Edits to a minibinder against a Bacillota histidine kinase

The target was a histidine kinase from Bacillota, possibly a single domain of it.

Target sequence: MRFRKLLDVIQGQRHDFLNHLQVISGLLQLNKEERLRDYLAQISLELARFSKTARIKIPDVTACLLNTYYDAAMNQVDLELEVTSDFTGCVVPGPVVAEALERCMIPFFKSMESPHAQERFMKVYFEESEGNNICRLLFPEPPLEDLSHFENELNSVGSLLGPCGGWVNMAVANGGVEIFLVFPGNEKQ

Starting binder sequence: SSRIKIILALLLKAFFENQYKILYILSQEDDSYEGEVDRISDLLDAFNNTDPEEFAEIFEEIFDDFDDEDQEIMDLFKEIFEMLDQ

Modelled complex:
């Protein structure tokens, strides 16, 4: 369950922040001001990435994104998030939106378990266009042996979204793969 | 080192803002987290109403009963702030 995993996220954040303070204390004791300033900037970026998840007004999706940051850290994946729409107008139930997103991410994180994965990034965008709520996932082209896992999960997501009027597509883009998740919105209200 | 103190206060605020967001989501599913949500909400209100350089002076007033790890964070933060005053 995505909410039980949030307990691991909380504990991880507390542990990491305590470790950061211990490093800061050590740098101050050693009078390493330049390294301290660099380290503080690093922490600031780390904390700011997590704060973007609050821009989404669907709690199940926020939980999904927080769990995704945890999974990215565990797999040494550079996760970038950009939110230009808060999905307030989305008419698809929140749990369905979150499940669609999670299922699309499963084959990506599985491919990142391979020792041959050299490029380790995923970019996630939340956008609005012409009354539709659009989530885009960009990542490196997977190995050929992993393509069936992507096809299987996308077929499953398509079946999940169809009754709600949503859809999913995958396209090969220059430099990688892009998955589009489209959720209808309420244009009049 | 007044600039460093401001940065540290903002980092602590950002850390607890992230904790608040997660705990608020959890409290919608399990109301046993409501007490912790309220406590962190009070802390964030104190941050918003206190200059970053002065935050160490009010730590004990805001943090009466914290979990062990959160208390360790606040204790170490206070020590770091005191180092910067020298």
């Amino acid at each position: 369950m995505r909410f039980r995993k949030l307990l691991d996220v909380i504990q991880g954040q507390r542990h990491d922040f305590l470790n950061h303070l211990q490093v800061i204390s050590g740098l101050l004791q050693l009078n390493k001001e330049e390294r301290l300033r660099d380290y503080l900037a690093q922490i600031s970026l780390e904390l700011a990435r997590f704060s973007k998840t609050a821009r989404i007004k669907i709690p199940d999706v926020t939980a999904c994104l927080l769990n995704t940051y945890y999974d990215a850290a565990m797999n040494q994946v550079d996760l970038e998030l950009e939110v230009t729409s808060d999905f307030t107008g989305c008419v698809v139930p929140g749990p369905v939106v979150a499940e669609a997103l999670e299922r699309c991410m499963i084959p990506f994180f599985k491919s990142m378990e391979s020792p041959h994965a050299q490029e380790r990034f995923m970019k996630v965008y939340f956008e609005e266009s012409e009354g539709n709520n659009i989530c885009r996932l960009l990542f490196p082209e997977p190995p050929l042996e992993d393509l069936s896992h992507f096809e299987n999960e996308l077929n499953s997501v398509g079946s999940l979204l169809g009754p709600c009027g949503g859809w999913v597509n995958m396209a090969v883009a220059n430099g990688g793969v892009e998955i589009f998740l489209v959720f209808p919105g309420n244009e009049k209200q | 080192s007044s600039r460093i103190k401001i940065i540290l206060a903002l980092l602590l605020k950002a850390f607890f803002e992230n904790q608040y967001k997660i705990l608020y989501i959890l409290s919608q599913e399990d109301d046993s987290y409501e007490g912790e949500v309220d406590r962190i909400s009070d802390l964030l209100d104190a941050f918003n109403n206190t200059d970053p350089e002065e935050f160490a002076e009010i730590f004990e007033e805001i943090f009466d009963d914290f979990d062990d790890e959160d208390q360790e964070i606040m204790d170490l933060f206070k020590e770091i702030f005191e180092m910067l005053d020298q």

All structures and binding effects described here were predicted by computation, and none was measured in an experiment.

Trial 1 made Leu11Phe, Glu69Ser and Ile80Thr in the starting binder. Leu11, in its first helix, lay against target Leu40, Ile43, Ser44 and Leu47. In its fourth helix, Glu69 grazed target Arg14 and His15, and Ile80 met target Leu21, Ile24 and Ser25. Under these edits, predicted binding was worse, and they were dropped. Phe11 kept the same partners and Ser69 still grazed Arg14, but Thr80 reached only Ile24, and binder Asn18 lost a hydrogen bond to the backbone of target Leu47. Crowding at position 11 or reduced nonpolar contact at 80 could have been responsible.

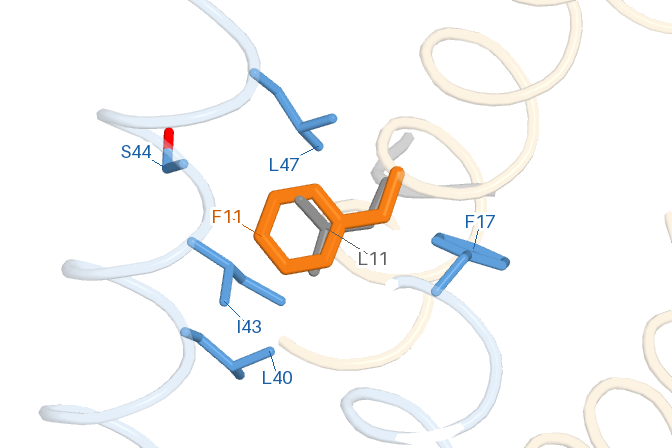
Leu11Phe near target Leu40, Ile43, Ser44 and Leu47, with the old side chain gray, the new one orange and target residues blue. Throughout, dashed lines are the polar contacts of just the one model drawn; the discussion ignores those that don't recur across predictions.

Trial 2 put Leu12Lys, Gln19Gly and Ile22Arg into the first helix. Leu12 had touched target Phe17, Gln19 had hydrogen-bonded to target Gln13 and Arg14, and Ile22 had sat among target Leu6, Ile10 and Leu66. With these edits in place, the target was predicted to be engaged far worse than by the starting design, which was retained. The binder could not be placed reliably, so there were no new contacts to read. Two charges facing nonpolar surface, and a glycine that removed a hydrogen-bonding side chain and could loosen the helix, were all plausible causes.

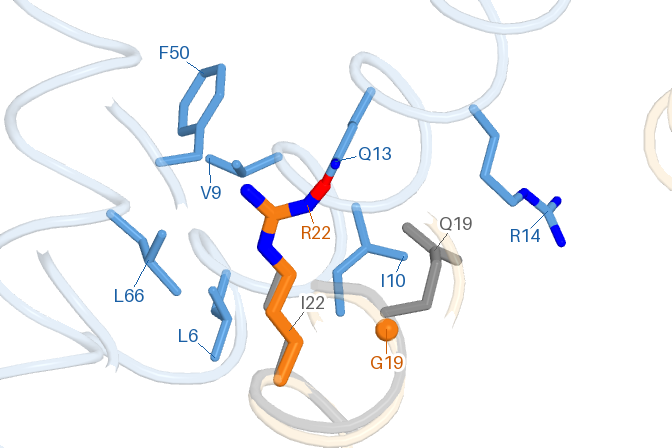
Ile22Arg and Gln19Gly, with target Leu6, Ile10, Gln13, Arg14 and Leu66.

Trial 3 tested Ile25Leu alone, late in the first helix, where isoleucine touched target Phe3, Leu6 and Thr62. When it was introduced, the computed verdict for binding was improvement, and this became the best design so far. Leu25 kept those partners and added target Pro59 and Ala63, while binder Leu26 gained target Leu7. Leucine branches farther from the backbone than isoleucine, which probably let it fill this largely nonpolar site more fully.

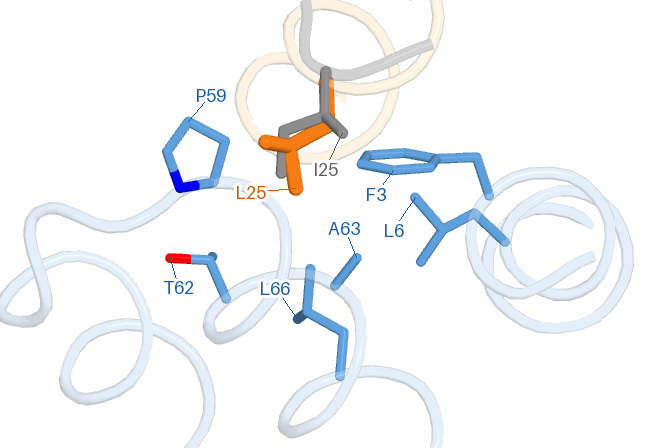
Ile25Leu among target Phe3, Leu6, Pro59, Thr62 and Ala63.

Trial 4 combined Leu11Ala, Leu26Val and Leu84Arg. Leu11 had contacted target Leu40, Ile43 and Ser44, Leu26 target Leu6 and Leu7, and Leu84, near the binder's end, target Leu28. Against the target, this form was predicted to perform on a par with the best design so far, and was not adopted. Ala11 only brushed target Phe17 and Leu47, Val26 kept both partners, and Arg84 had no lasting contact. Binder Asp67 and Asp70 settled against target Arg14, which may have offset the losses.

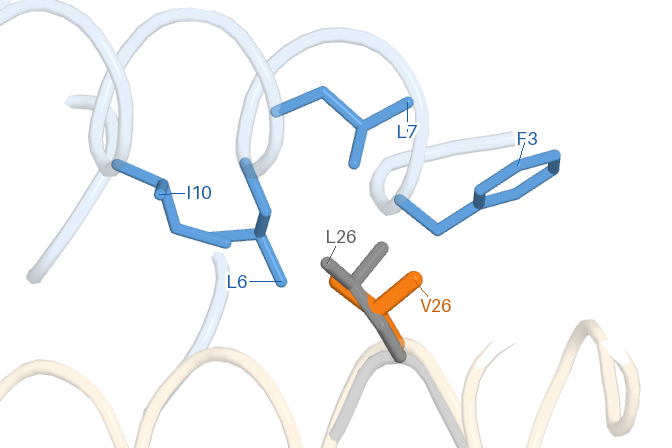
Leu26Val beside target Phe3, Leu6, Leu7 and Ile10.

Trial 5 made Leu12Thr, at the first-helix position facing target Phe17. Under this edit, predicted binding was essentially unaffected, and leucine stayed. Thr12 still met Phe17, suggesting that a smaller, uncharged side chain sufficed. Binder Leu8 lost target Ile24 and binder Glu36 lost its salt bridge to target Arg14, at no evident cost.

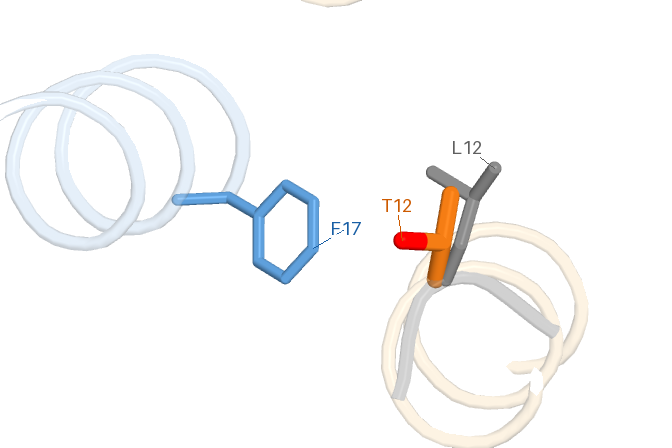
Leu12Thr next to target Phe17.

Trial 6 brought Arg3Glu, Ala14Glu and Ile22Gln into the first helix. Arg3 had sat near the like charge of target Arg37, Ala14 against target Leu47, and Ile22 against target Leu6, Val9 and Ile10. With these edits in place, the modelled binder engaged the target better than the best design so far, and all three were carried forward. Glu3 formed a salt bridge with Arg37. Glu14 kept Leu47 and hydrogen-bonded to target Ser51, while Gln22 lay against target Ile10 and Leu66 and hydrogen-bonded to target Gln13. Turning repulsion into attraction and satisfying polar groups beside nonpolar contacts could both have helped, but no edit was isolated.

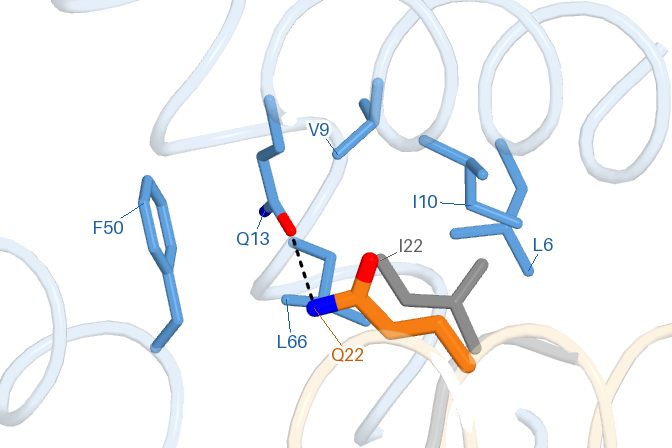
Ile22Gln with target Leu6, Val9, Ile10, Gln13 and Leu66.

Trial 7 tried Leu8Lys in the first helix with Glu72Asp and Ile80Phe in the fourth. Leu8 had lightly touched target Leu21, Ile24 and Leu40, Glu72 had rested on target Leu18, and Ile80 on target Leu21, Ile24 and Ser25. In the prediction, this form performed far worse than the best design so far, and it was discarded. Lys8 lay against Ile24, Asp72 paired with target Arg14, and Phe80 made no stable contact. Binder Ile4 lost target Glu33 and Arg37, while binder Phe63 and Phe66 gained contacts. A charge on nonpolar surface or an oversized ring may have shifted the binder's seating.

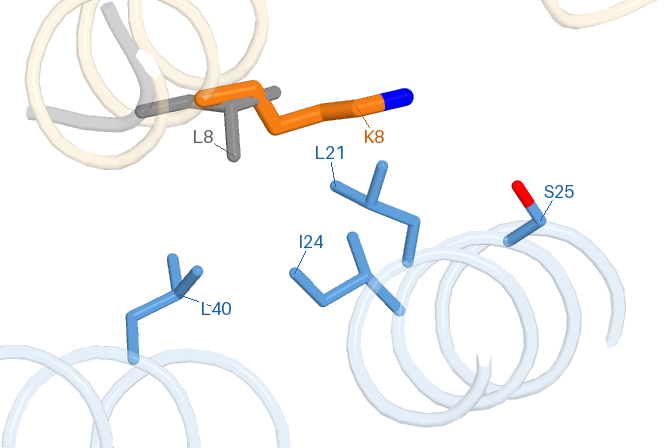
Leu8Lys near target Leu21, Ile24, Ser25 and Leu40.

Trial 8 made Leu26Ala, Glu29Val and Leu76Glu. Toward the end of the first helix, Leu26 had covered target Phe3, Leu6, Leu7 and Ile10, and Glu29 had touched Phe3. Leu76, in the fourth helix, had met target Leu21 and Gln22. Under these edits, computed binding was about the same, and none was kept. Ala26 retained only Leu7, whereas Val29 and Glu76 held their predecessors' partners. New contacts from binder Leu25 to target Phe3 and from binder Glu69 to target Gln11 perhaps compensated.

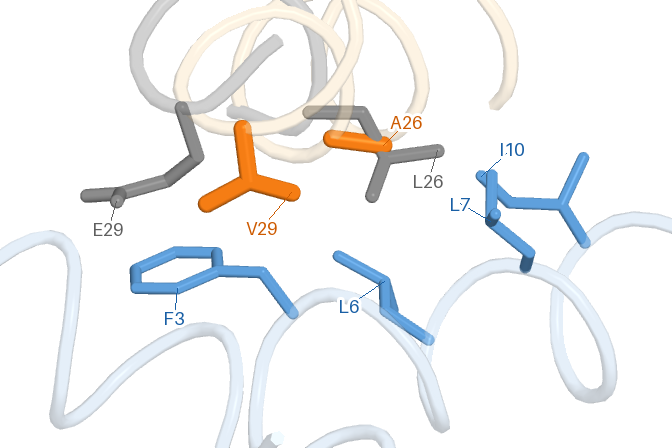
Leu26Ala and Glu29Val, with target Phe3, Leu6, Leu7 and Ile10.

Trial 9 tested Asp70Leu alone, replacing a fourth-helix residue that formed a salt bridge with target Arg14. With it in place, the target was predicted to be engaged about as well as by the best design so far, which stood. Leu70 leaned on Arg14, while a few other contacts lapsed, including the hydrogen bond from binder Gln19 to target Gln13. The charge was probably dispensable because binder Glu36 and Asp67 also paired with that arginine.

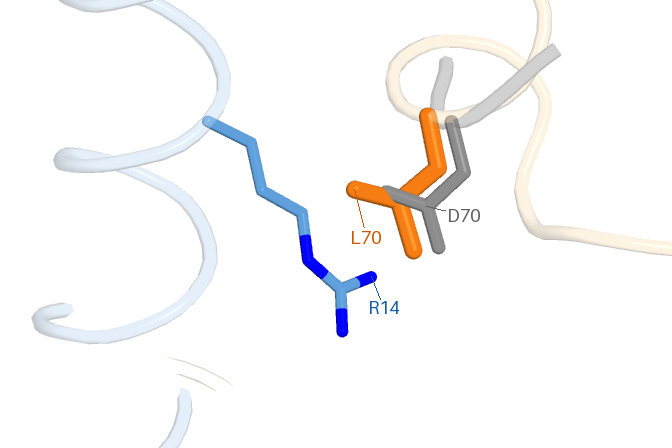
Asp70Leu beside target Arg14.

Trial 10 combined Gln22Asp, Leu25Lys and Leu26Phe. On the target, Gln22 had contacted Ile10, Gln13 and Leu66, Leu25 had met Leu6, Pro59 and Thr62, and Leu26 had covered Phe3, Leu6, Leu7 and Ile10. When these were introduced, the predicted verdict for binding was severe impairment, and they were rejected. Asp22 kept only Leu66. Lys25 hydrogen-bonded to target Thr62 and the backbone of target Thr53, Ala54 and Ile56, and Phe26 left Leu7 and Ile10 for target Thr62, Ala63 and Leu66. The new bonds may not have repaid the cost of moving two charges out of water into a mostly nonpolar region.

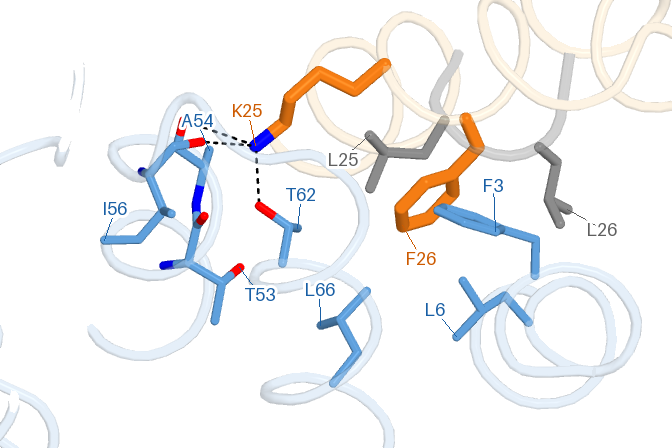
Leu25Lys and Leu26Phe among target Phe3, Leu6, Thr53, Ala54, Ile56, Thr62 and Leu66.

Trial 11 made Glu60Ala, Glu69Asp and Glu72Ala. Glu60, in the binder's third helix, had no consistent partner, while Glu69 touched target Arg14 and Glu72 target Leu18. This form was computed to perform on a par with the best design so far, and was set aside. Neither Ala60 nor Asp69 held a contact, but Ala72 still reached Leu18. These glutamates appeared to contribute little.

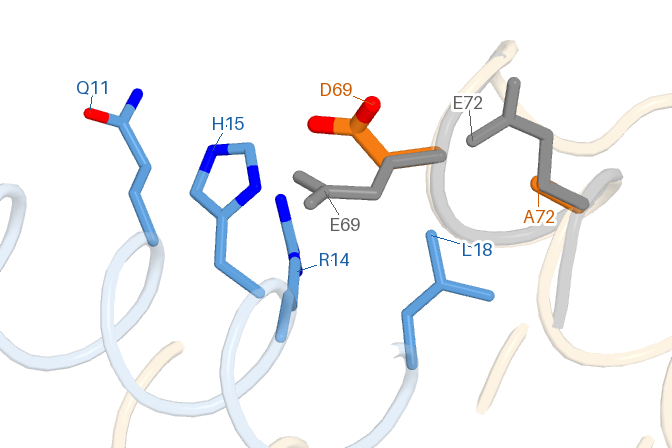
Glu69Asp and Glu72Ala near target Gln11, Arg14, His15 and Leu18.

Trial 12 placed Phe15Tyr, Leu23Thr and Glu29Arg along the first helix. Phe15 had lain against target Gln13, Arg14 and Phe17, Leu23 against target Ile10, and Glu29 against target Phe3. Under these edits, modelled binding hardly changed, and they were not retained. Tyr15 kept Arg14 and Phe17, Thr23 only skimmed Ile10, and Arg29 added a salt bridge to target Asp60. That gain may have balanced the losses, which included binder Gln19's hydrogen bond to target Gln13.

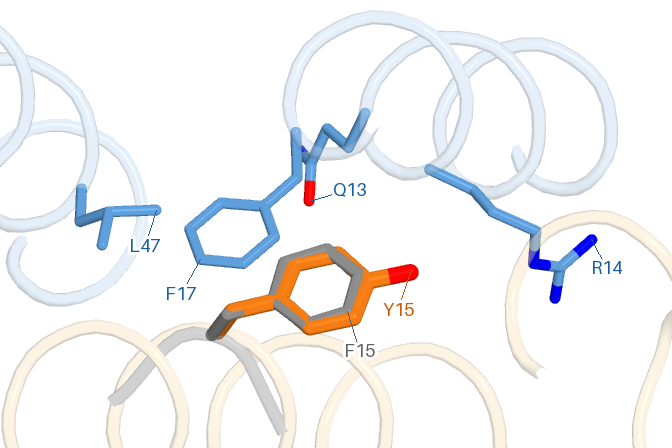
Phe15Tyr with target Gln13, Arg14, Phe17 and Leu47.

Trial 13 tried Leu25Phe, Glu29Val and Asp67Asn. Leu25 had sat against target Leu6, Pro59 and Thr62, Glu29 against target Phe3, and Asp67, in a binder loop, had formed a salt bridge with target Arg14. With these edits in place, predicted engagement was worse than for the best design so far, so they were dropped. Phe25 traded Thr62 for target Asp60 and Ala63, Val29 stayed on Phe3, and Asn67 scarcely reached Arg14. Either a poorly fitting ring or the lost salt bridge could have explained the decline.

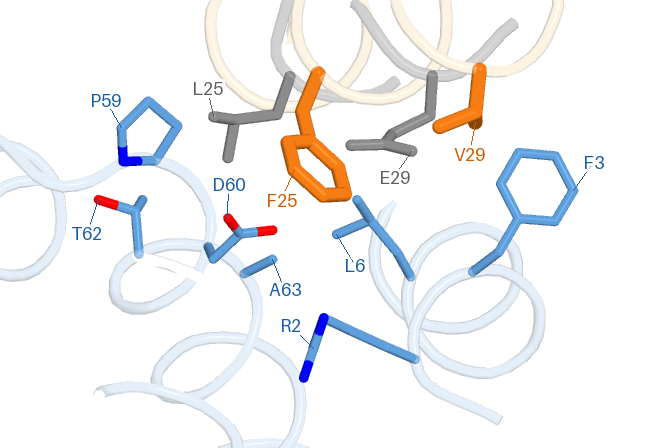
Leu25Phe and Glu29Val near target Phe3, Leu6, Pro59, Asp60, Thr62 and Ala63.

Trial 14 made Leu11Met, Leu25Gln and Asp30Gln. Leu11 had touched target Leu40, Ile43, Ser44 and Leu47, Leu25 target Leu6, Pro59 and Thr62, and the loop residue Asp30 had grazed target Phe3. Once these were introduced, the computed verdict for binding was impairment, and none went forward. Met11 kept only Leu40 and Ile43, and Gln30 had no regular partner. Gln25 hydrogen-bonded to Thr62 and the backbone of target Ile56 but lost Leu6. As with lysine, polar bonds seemed a poor substitute for leucine's fit, although the other edits may have contributed.

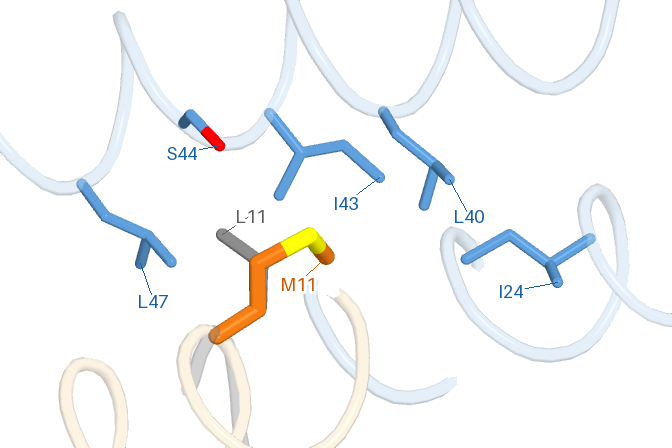
Leu11Met beside target Leu40, Ile43, Ser44 and Leu47.

Trial 15 tested Glu69Asp alone, shortening a side chain that rested on target Arg14. Against the target, this form was predicted to match the best design so far, and glutamate stayed. Asp69 made only a glancing contact with Arg14, again suggesting that little depended on this position.

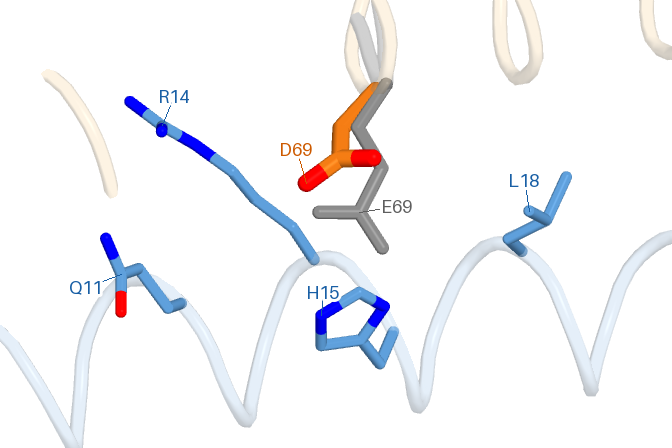
Glu69Asp with target Gln11, Arg14, His15 and Leu18.

Trial 16 made Glu36Gln in the second helix, where glutamate formed a salt bridge with target Arg14. Under this edit, expected binding was about the same, and it was not kept. Gln36 hydrogen-bonded to Arg14, apparently an adequate replacement with other acidic binder residues nearby.

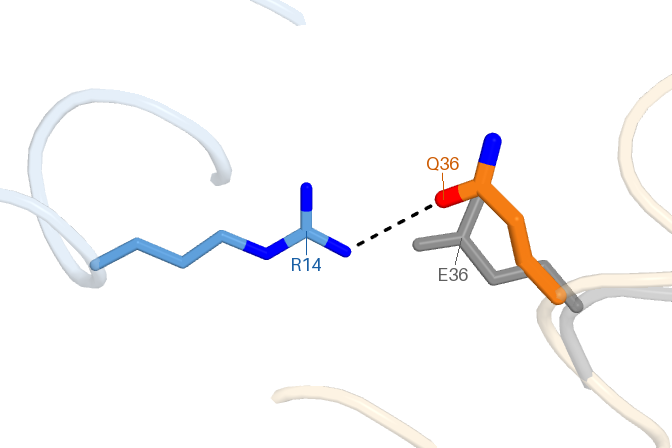
Glu36Gln next to target Arg14.

Trial 17 combined Tyr24Ser, Glu29Val and Asp70Leu. Tyr24, in the first helix, had no persistent target contact, Glu29 touched target Phe3, and Asp70 paired with target Arg14. With these edits in place, the target was predicted to be engaged better than by the best design so far, and all three were kept. Ser24 remained without a partner, Val29 reached target Met1 as well as Phe3, and Leu70 lay along Arg14. Binder Lys21, Leu25 and Phe77 gained target Ala54, Phe3 and Leu21 respectively, while binder Phe15 and Gln19 lost target Gln13 and binder Leu26 lost Phe3. Asp70Leu alone had been neutral, and Glu29Val had appeared in neutral and worse combinations, so the gain may have needed Tyr24Ser or the edits together. The contacts did not settle which.

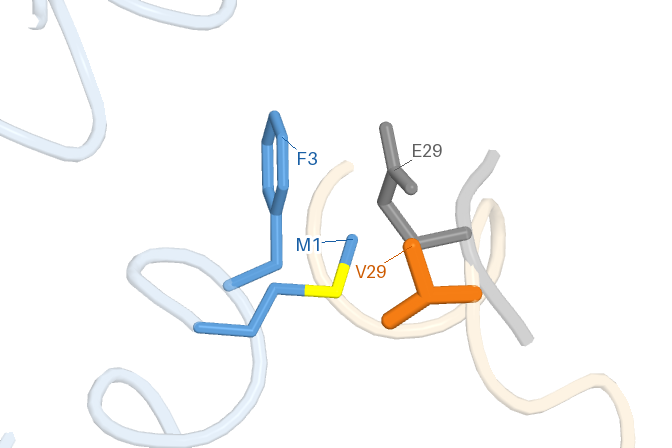
Glu29Val beside target Met1 and Phe3.

The design from trial 17 was the best overall, with a confidently modelled interface and far better predicted binding than the start. It carried Arg3Glu, Ala14Glu, Ile22Gln, Tyr24Ser, Ile25Leu, Glu29Val and Asp70Leu.

Final binder sequence: SSEIKIILALLLKEFFENQYKQLSLLSQVDDSYEGEVDRISDLLDAFNNTDPEEFAEIFEEIFDDFDDELQEIMDLFKEIFEMLDQ

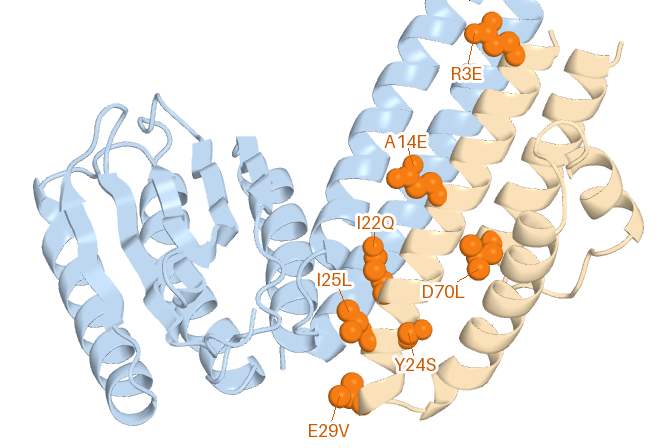
The final complex, with the target pale blue, the binder pale orange and side chains that differ from the start as orange spheres.

The predictions favored a binder whose first and fourth helices laid nonpolar side chains along the target's helices. Binder Ile4, Ile7, Leu8 and Leu11 covered the surface around target Leu40, Leu12 and Phe15 met target Phe17, and Ile73, Leu76, Phe77 and Ile80 surrounded target Leu21. The clearest preference was for leucine at binder position 25, against target Phe3, Leu6, Pro59 and Thr62. Favored as a group were glutamate at 3 for target Arg37, glutamate at 14 for target Ser51 and glutamine at 22 for target Gln13. Serine at 24, valine at 29 and leucine at 70 were likewise supported only together. Target Arg14 kept acidic partners in the best design, though the charge at binder 36 or 70 could be spared singly, and binder position 69 tolerated shortening.

The predictions argued against aromatic, polar or charged residues at binder position 25, either charge at 22, lysine at 8 or 12, glycine at 19, phenylalanine or methionine at 11, and threonine or phenylalanine at 80, although each of these cautions came from combined edits. Overall, they favored medium-sized aliphatic side chains on the target's nonpolar patches, with polar groups placed where they could reach a partner and still preserve nonpolar contact.